User: The target is an HTH marR-type domain-containing protein from Cellvibrionaceae.

Target sequence: MCEKYMKVDFESLPILLQKARESVVLAARQTLSNFELTEQQWRVIRTTYLNGELNAQTLASQSAILGPSLSRILNRLEQDGILLRKISPGDQRELVISLSAKGKRLHQKVQPKVQANYDELSSKLSNNKISQLVGLLDDVIAIDQ

Starting minibinder: SEEERAKVRAEFYQGGLYQEFAREVLALPDRAELIARLNAAKEQIDRDIEEGKGEFTEESIRDRLAAALQ

Predicted starting complex, target first:
């Protein structure tokens, strides 16, 4: 009976996902503003830190930032001395991106505070609900792979 | 002046001057040494900008990048 009443409105799903994302990042955005960082800039810094070194295509994919927005973020973070771009020494016909020493220190300072924001959010949901949500989101992402 | 330095800093990173030279180097068939030279020049320019050192005009920075490729 309940399954018969669970008619999905796929046209509203994109809005619901956007609202859910905004709720997830709300506290982190406030924390990041104290460091003069946007949430998109933080995704770039964190993704670069975790990879050590990567090209822009991989960074766009892993940080979920569209190419034009990513280009502007990279230019600004390089201007601020947070990241570096140079031709790959391995002759791969592409630029590679990494964090500067300043960028690594900024990551070390900010990461625990942002993690505390997400730890508080997760304490308001059960681990079971979080695992279910992540699994469903992974399934959605995999549809066109 | 400090305003002129801010303009050059912005033009270097926002205007893609290093990327312009990088595209030229990447078009060459035997480029490994030129890559190393250009990257070294960029690293020094990055340091100079961060430390507020050196003469900062678009021409002077362009000349430094071009010199690395000679």
């Amino acid at each position: 009976m309940c399954e018969k009443y669970m008619k999905v409105d796929f046209e509203s799903l994109p809005i619901l996902l956007q609202k859910a994302r905004e709720s997830v990042v709300l506290a982190a955005r406030q924390t990041l503003s104290n460091f003069e960082l946007t949430e998109q800039q933080w995704r770039v810094i964190r993704t670069t830190y975790l990879n050590g070194e990567l090209n822009a295509q991989t960074l766009a994919s892993q940080s979920a930032i569209l190419g034009p927005s990513l280009s502007r973020i990279l230019n600004r973070l390089e201007q601020d001395g947070i990241l570096l771009r140079k031709i790959s020494p391995g002759d791969q016909r592409e630029l590679v991106i990494s964090l500067s020493a300043k960028g690594k220190r900024l990551h070390q300072k900010v990461q625990p505070k942002v993690q505390a924001n997400y730890d508080e959010l997760s304490s308001k949901l059960s681990n079971n609900k979080i695992s279910q949500l992540v699994g469903l989101l992974d399934d959605v992402i995999a549809i066109d792979q | 002046s400090e305003e002129e330095r801010a303009k050059v800093r912005a033009e270097f990173y926002q205007g893609g001057l290093y990327q312009e030279f990088a595209r030229e180097v990447l078009a060459l068939p035997d480029r490994a040494e030129l890559i190393a030279r250009l990257n070294a020049a960029k690293e020094q320019i990055d340091r100079d900008i961060e430390e507020g050192k050196g003469e900062f005009t678009e021409e002077s920075i362009r000349d430094r990048l071009a010199a690395a490729l000679q």

Every structure and change in binding discussed here is computed by a model, not measured.

Binder Arg31, in helix 3, forms a salt bridge with target Asp91 but also lies against the like-charged Arg93. Would Arg31→Asp make predicted binding worse or better?

Expert: Better, so this candidate becomes the incumbent. Asp31 makes no steady contact, but neighbouring binder Asp30 now pairs with target Arg93, and binder Tyr18 reaches target Leu95. Relieving charge repulsion probably helps in this pose.

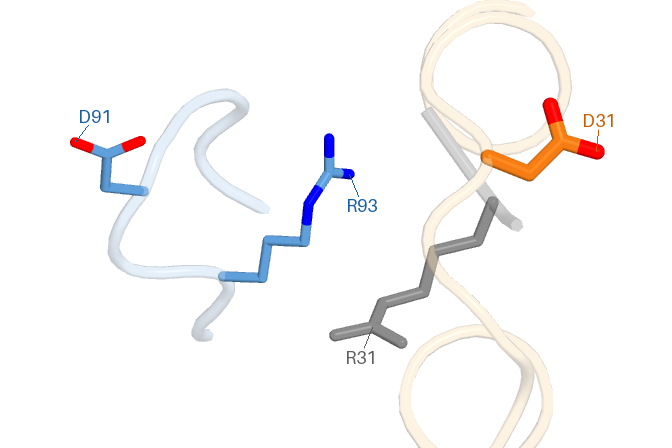
Arg31→Asp near target Asp91 and Arg93, with the old side chain gray, the new one orange and target residues blue. These views use one predicted model apiece and draw its polar contacts as dashes; the text counts only contacts that most of the models share.

User: Glu50, further along helix 3, has no lasting contact with the target. Is Glu50→Tyr a favourable change?

Expert: Yes, it is predicted to be favourable, and it carries forward. Tyr50 rests against target Ala101, Lys102 and Arg105, where a ring plausibly suits the methyl group and the long side-chain stems. The pose also shifts: binder Tyr13 moves from target Glu78 and Gln79 to Gly81 and Leu84, Gln14 gains a hydrogen bond to the target's Asn75 backbone, and Arg9 loses its bond to the Gln79 backbone.

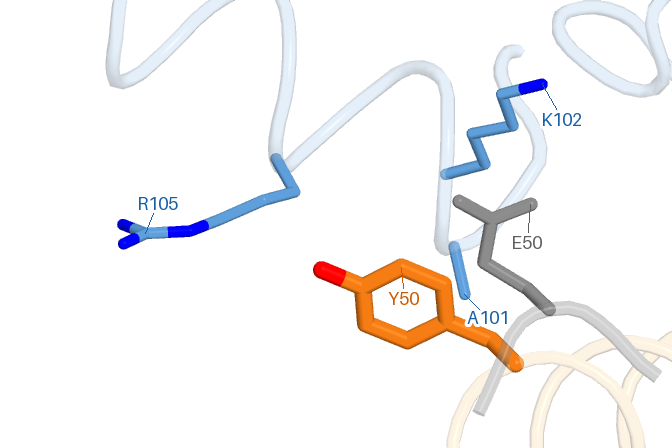
Glu50→Tyr beside target Ala101, Lys102 and Arg105, with the old binder laid onto the new pose.

User: Tyr13 and Tyr50 occupy those patches, while Gln14, in helix 1, bonds to target Asn75 and touches Glu78 and Gln79. Are Tyr13→Trp, Gln14→Ser and Tyr50→Phe together deleterious?

Expert: Yes, severely so in the prediction, and the incumbent stays. The model cannot place this candidate with confidence. Tryptophan may be too bulky, serine too short or the lost hydroxyl important, but these effects cannot be separated.

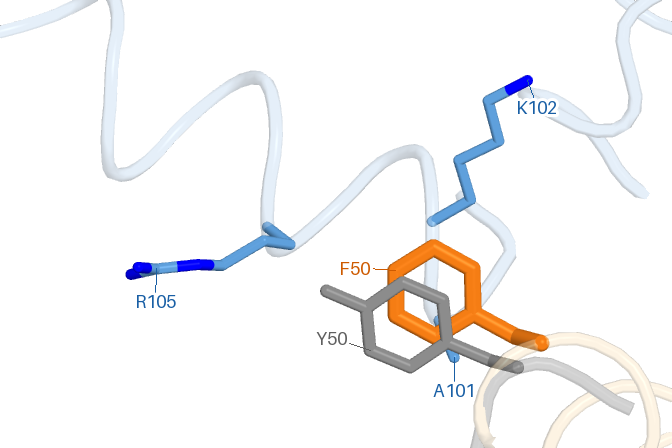
Tyr50→Phe, overlaid on the incumbent's pose, near target Ala101, Lys102 and Arg105.

User: Tyr18, in helix 2, touches target Lys86 and Ile87 and hydrogen-bonds to the Ile87 backbone. Ile35, in helix 3, meets target Ile87 and Pro89, and Tyr13 covers Gly81 and Leu84. What do Tyr13→His, Tyr18→Phe and Ile35→Leu do to the complex?

Expert: They are predicted to weaken it greatly and are dropped. No reliable pose emerges. Phenylalanine cannot make Tyr18's hydrogen bond, which makes it a suspect, though any of the three could contribute.

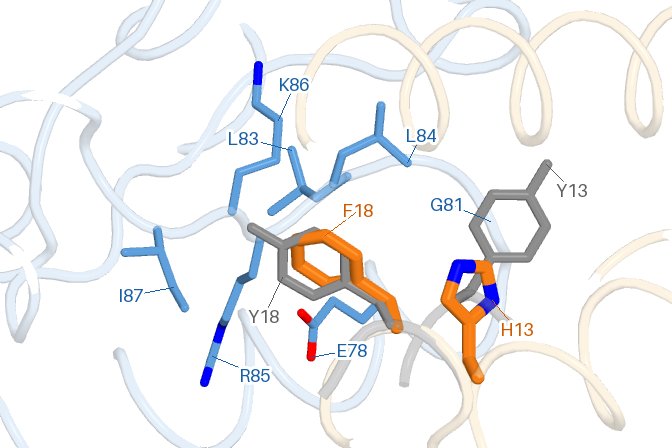
Tyr13→His and Tyr18→Phe, overlaid on the incumbent's pose, near target Gly81, Leu84, Lys86 and Ile87.

User: In helix 3, Asp31 now hydrogen-bonds to target Gln92, Lys42 bonds to the Arg85 backbone, and Tyr50 lies on Ala101, Lys102 and Arg105. Can Asp31→Arg, Lys42→Tyr and Tyr50→Glu be regarded as beneficial?

Expert: No, the model finds them highly detrimental, and the incumbent stands. Arg31 touches target Gln92, and Glu50 keeps the tyrosine's partners while adding a salt bridge to Arg105. Tyr42 leans on target Leu84 and Lys86 without the backbone bond, and binder Gln14 loses its bond to Asn75. Those losses, or the missing ring at 50, may outweigh the new charge pair.

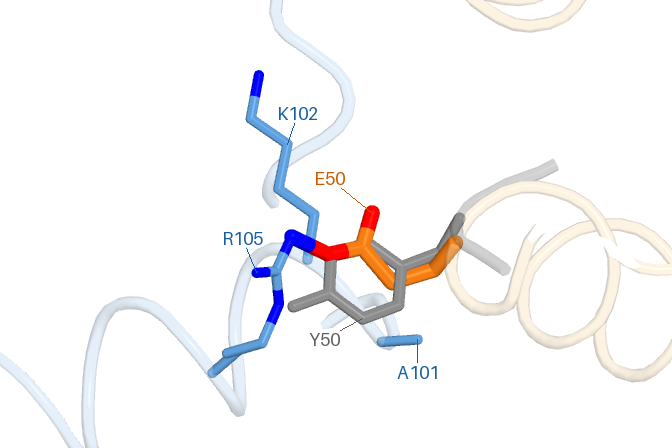
Tyr50→Glu beside target Ala101, Lys102 and Arg105.

User: Ala27 in helix 2 and Ala36 in helix 3 make no steady contact, and Asp31 bonds to target Gln92. Would Ala27→Lys, Asp31→Arg and Ala36→Arg make binding worse or better?

Expert: Better, by prediction, and all three enter the incumbent. Arg31 both bonds to and lies against target Gln92, Arg36 reaches Pro89, and Lys27 stays free. Fuller coverage of this target loop may help, though no single mutation can take the credit. Arginine at 31 now faces a neutral partner, which may be why its return is tolerated.

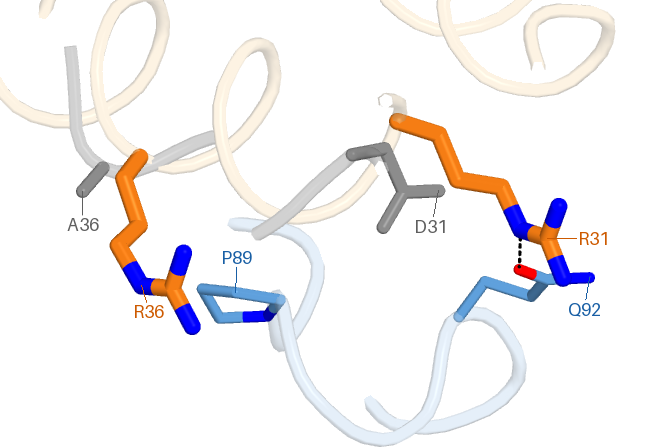
Asp31→Arg and Ala36→Arg beside target Pro89 and Gln92.

User: Asn39, in helix 3, touches target Lys86 and hydrogen-bonds to the Ile87 backbone. Is Asn39→Lys favourable?

Expert: No, it is predicted to be very unfavourable and is discarded. The binder has no dependable placement. Asparagine's short, neutral amide probably fits the edge of the target strand, whereas lysine is longer and brings positive charge towards target Lys86.

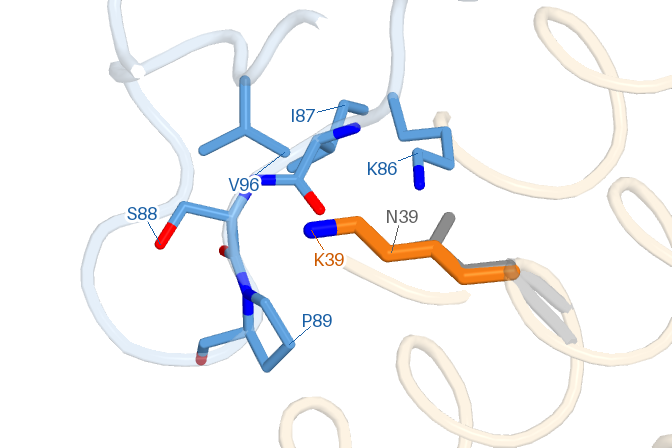
Asn39→Lys, overlaid on the incumbent's pose, near target Lys86, Ile87, Ser88 and Pro89.

User: Along helix 3, Lys42 bonds to the target's Arg85 backbone. Asp46 touches target Leu84 and Ser100 and bonds to the Ala101 backbone, while Arg47 just grazes Ala101. Are Lys42→Arg, Asp46→Tyr and Arg47→Lys deleterious?

Expert: Yes, strongly in the model, so the incumbent remains. The pose becomes uncertain. Larger side chains at 42 and 46 could disrupt two backbone hydrogen bonds, although neither mutation is tested alone.

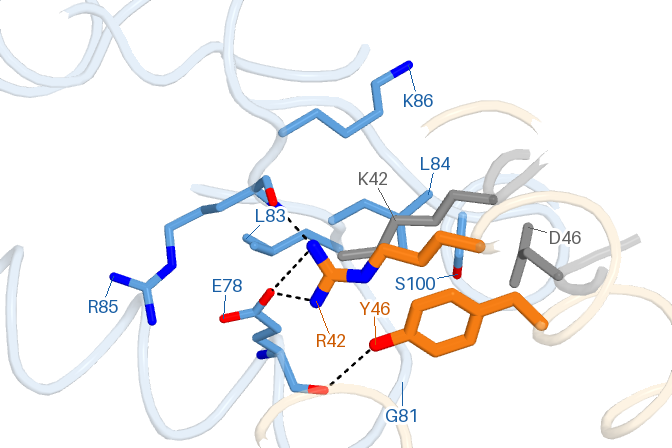
Asp46→Tyr and Lys42→Arg near target Leu84, Arg85, Lys86 and Ser100.

User: Tyr13 sits on target Gly81 and Leu84, while Ala32 and Arg47, in helix 3, only brush Pro89 and Ala101 respectively. What do Tyr13→Leu, Ala32→Val and Arg47→Lys do to the complex?

Expert: They weaken the modelled complex substantially and are not kept. Val32 settles against target Pro89 and Lys47 stays marginal, but Leu13 loses steady contact. Binder Lys42 also loses its backbone bond, and Gln14 leaves target Gln79. A flat ring may cover the surface at glycine in a way leucine cannot.

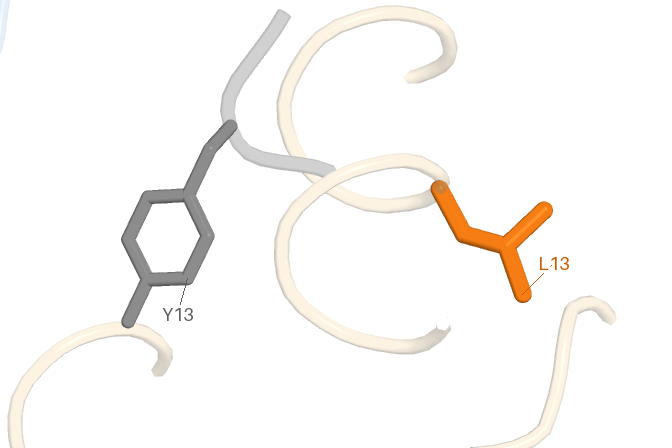
Tyr13→Leu, with the old binder laid onto the new pose.

User: Gln14 bonds to the target's Asn75 backbone and touches Gln79. Can Gln14→Pro be regarded as beneficial?

Expert: No, it is predicted to be very detrimental, and the incumbent holds. No trustworthy pose is found. Proline lacks the backbone hydrogen that a helix uses, so it may distort helix 1 beside Tyr13.

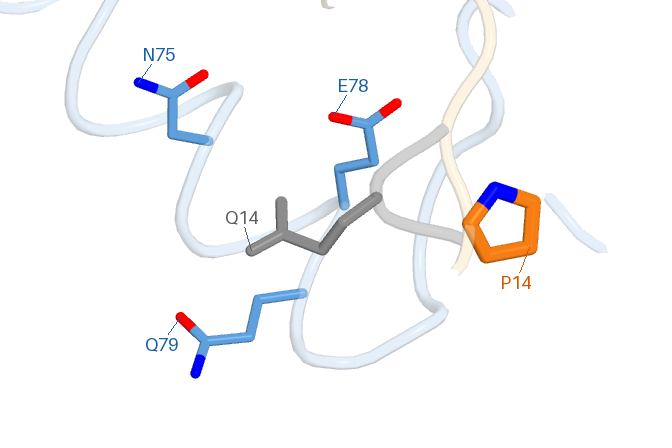
Gln14→Pro, overlaid on the incumbent's pose, near target Asn75, Glu78 and Gln79.

User: Phe21, in helix 2, has no steady target contact. Would Phe21→Lys make binding worse or better?

Expert: Neither: predicted binding is about the same, and the incumbent is retained. Lys21 also stays clear of the target, which probably explains why so large a chemical change matters so little.

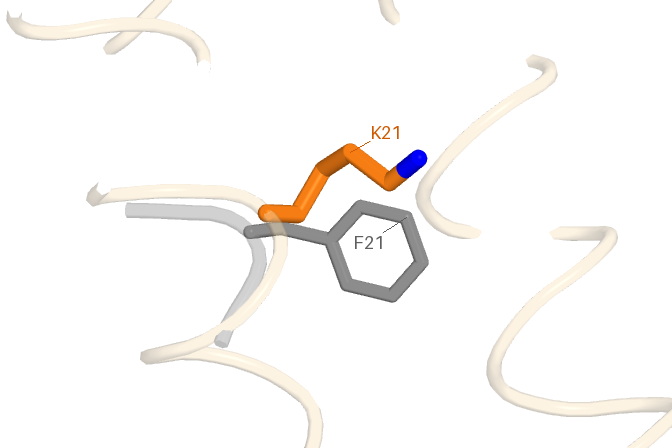
Phe21→Lys, with no target residue close enough to draw.

User: Gln14 contacts target Asn75 and Gln79, Phe21 is free, and Ile35 meets target Ile87 and Pro89. Are Gln14→Lys, Phe21→Lys and Ile35→Leu favourable together?

Expert: Yes, the prediction is favourable, and this candidate becomes the incumbent. Leu35 keeps both partners and adds target Gln92. Lys14 only skims target Glu78 and Gln79, so the Asn75 bond appears dispensable. Lys21 touches nothing and is neutral alone, which points to leucine's fit or lysine's charge near Glu78, without distinguishing them.

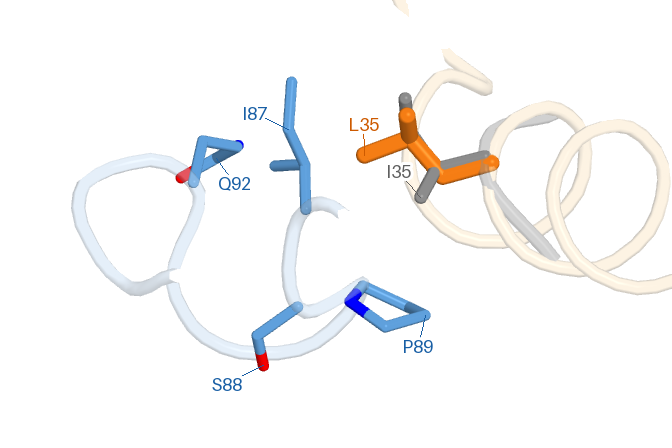
Ile35→Leu beside target Ile87, Ser88, Pro89 and Gln92.

User: Asn39 holds the target's Ile87 backbone, Arg47 grazes Ala101, and Tyr50 covers Ala101, Lys102 and Arg105. Are Asn39→Glu, Arg47→Met and Tyr50→Glu deleterious?

Expert: Yes, markedly in the prediction, and none carries forward. The model finds no convincing arrangement. Glutamate might seem a match for target Lys86, but it cannot donate a hydrogen bond as asparagine can. Losing the ring at 50 may add to the cost.

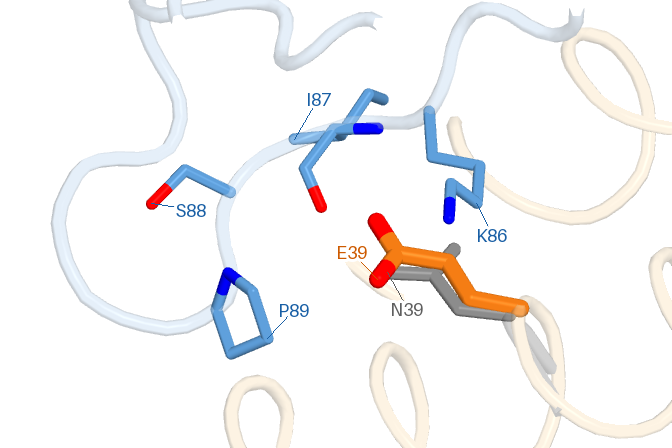
Asn39→Glu, overlaid on the incumbent's pose, near target Lys86, Ile87, Ser88 and Pro89.

User: Leu28, in a binder loop, makes no steady contact, Arg36 touches target Pro89, and Asn39 meets Lys86 and Ile87. What do Leu28→Arg, Arg36→Ala and Asn39→Asp do to the complex?

Expert: They are expected to weaken it sharply, so the incumbent stays. The binder's position is unresolved. Aspartate has asparagine's size but lacks its amide, suggesting that size alone is insufficient at 39, though the other mutations cloud that reading.

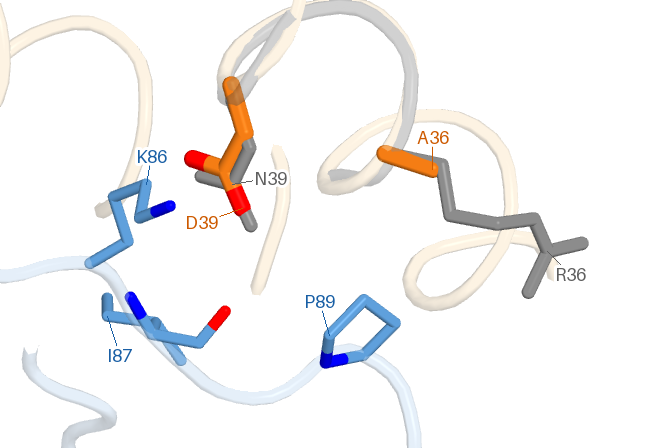
Asn39→Asp and Arg36→Ala, overlaid on the incumbent's pose, near target Lys86, Ile87 and Pro89.

User: Arg36 rests on target Pro89. Can Arg36→Ile alone be regarded as beneficial?

Expert: No, it is inconsequential in the model, and Arg36 stays. Ile36 touches the same proline, so this contact probably relies on hydrocarbon surface rather than charge.

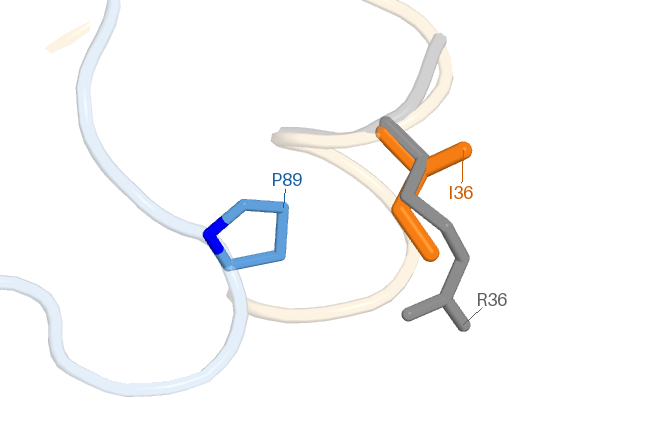
Arg36→Ile beside target Pro89.

User: Tyr13 covers target Gly81 and Leu84, Lys14 skims Glu78 and Gln79, and Arg31 touches Gln92. Would Tyr13→Leu, Lys14→Pro and Arg31→Gly make binding worse or better?

Expert: Much worse, by prediction, leaving the incumbent in place. No pose is well supported. Proline and glycine both tend to destabilise helices, and the ring at 13 is gone too, so there are several plausible causes.

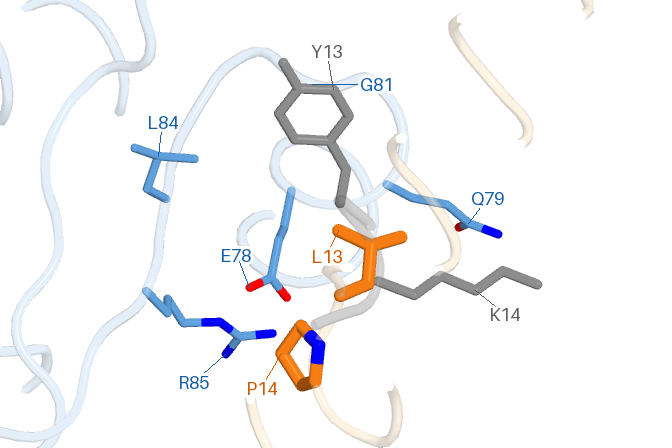
Tyr13→Leu and Lys14→Pro, overlaid on the incumbent's pose, near target Glu78, Gln79, Gly81 and Leu84.

User: Tyr18 lies against target Lys86 and hydrogen-bonds to the Ile87 backbone. Is Tyr18→Phe favourable by itself?

Expert: No, it is predicted to be highly unfavourable and is set aside. Phe18 still contacts target Lys86 and Ile87, but the hydrogen bond disappears. Only a hydroxyl is removed, so that bond very likely accounts for the difference.

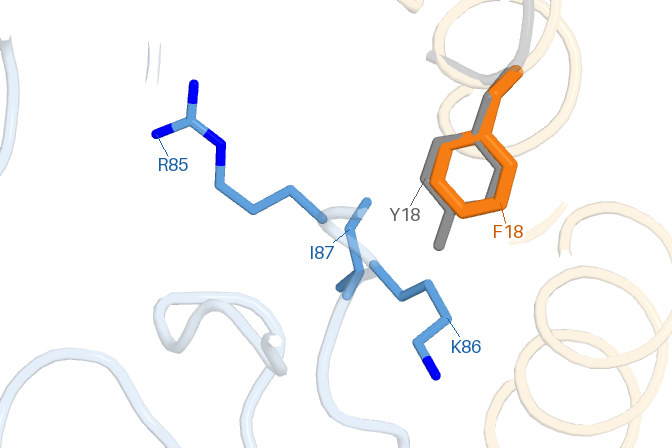
Tyr18→Phe beside target Arg85, Lys86 and Ile87.

User: Leu26, in helix 2, and Arg31 both touch target Gln92, and Asn39 meets Lys86 and bonds to Ile87. Are Leu26→Ala, Arg31→Leu and Asn39→Arg deleterious?

Expert: Yes, the predicted loss is large, and the incumbent is unchanged. The model cannot settle on a pose. Arginine at 39 probably shares lysine's problems of length and charge, and reduced coverage of target Gln92 may contribute.

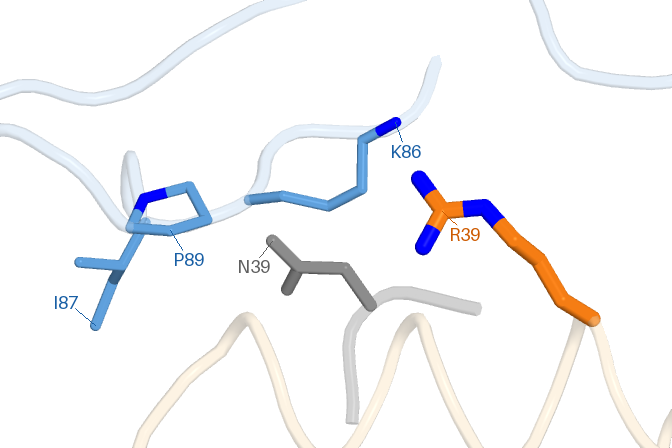
Asn39→Arg, overlaid on the incumbent's pose, near target Lys86, Ile87 and Pro89.

User: Which design comes out best, and what does this target want?

Expert: The best carries Gln14→Lys, Phe21→Lys, Ala27→Lys, Ile35→Leu, Ala36→Arg and Glu50→Tyr, with position 31 back at arginine. It is predicted to bind far better than the start, with a confidently modelled interface.

Final sequence: SEEERAKVRAEFYKGGLYQEKAREVLKLPDRAELLRRLNAAKEQIDRDIYEGKGEFTEESIRDRLAAALQ

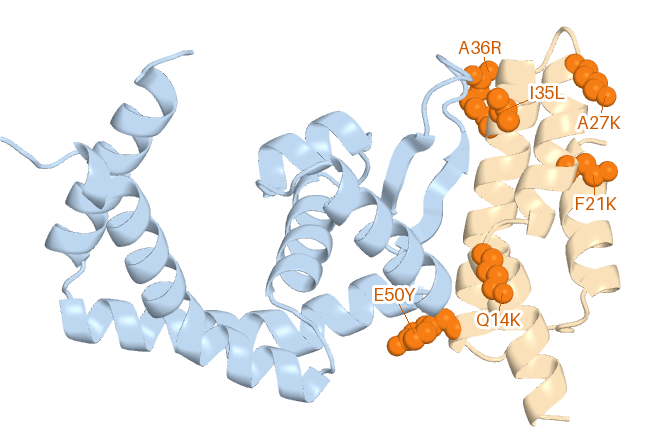
The final complex, with the target pale blue, the binder pale orange and side chains that differ from the start as orange spheres.

The predictions favour hydrogen bonds to the target's backbone: binder Tyr18 and Asn39 to Ile87, Lys42 to Arg85, and Asp46 to Ala101. Single mutations support keeping Tyr18's hydroxyl and Asn39's small amide, while the evidence for 42 and 46 comes only from combinations. Binder Glu43 adds a salt bridge to target Lys86.

Around these, the predictions favour tyrosine at 13 over target Gly81 and Leu84, and at 50 against Ala101, Lys102 and Arg105. Binder Leu26, Arg31, Ala32, Leu35 and Arg36 cover the target's Ile87, Pro89 and Gln92. Position 36 accepts arginine or isoleucine, and position 21 phenylalanine or lysine. The changes to avoid, according to the model, are proline at 14, phenylalanine at 18, charged residues at 39 and, less certainly, any replacement of the tyrosines at 13 and 50.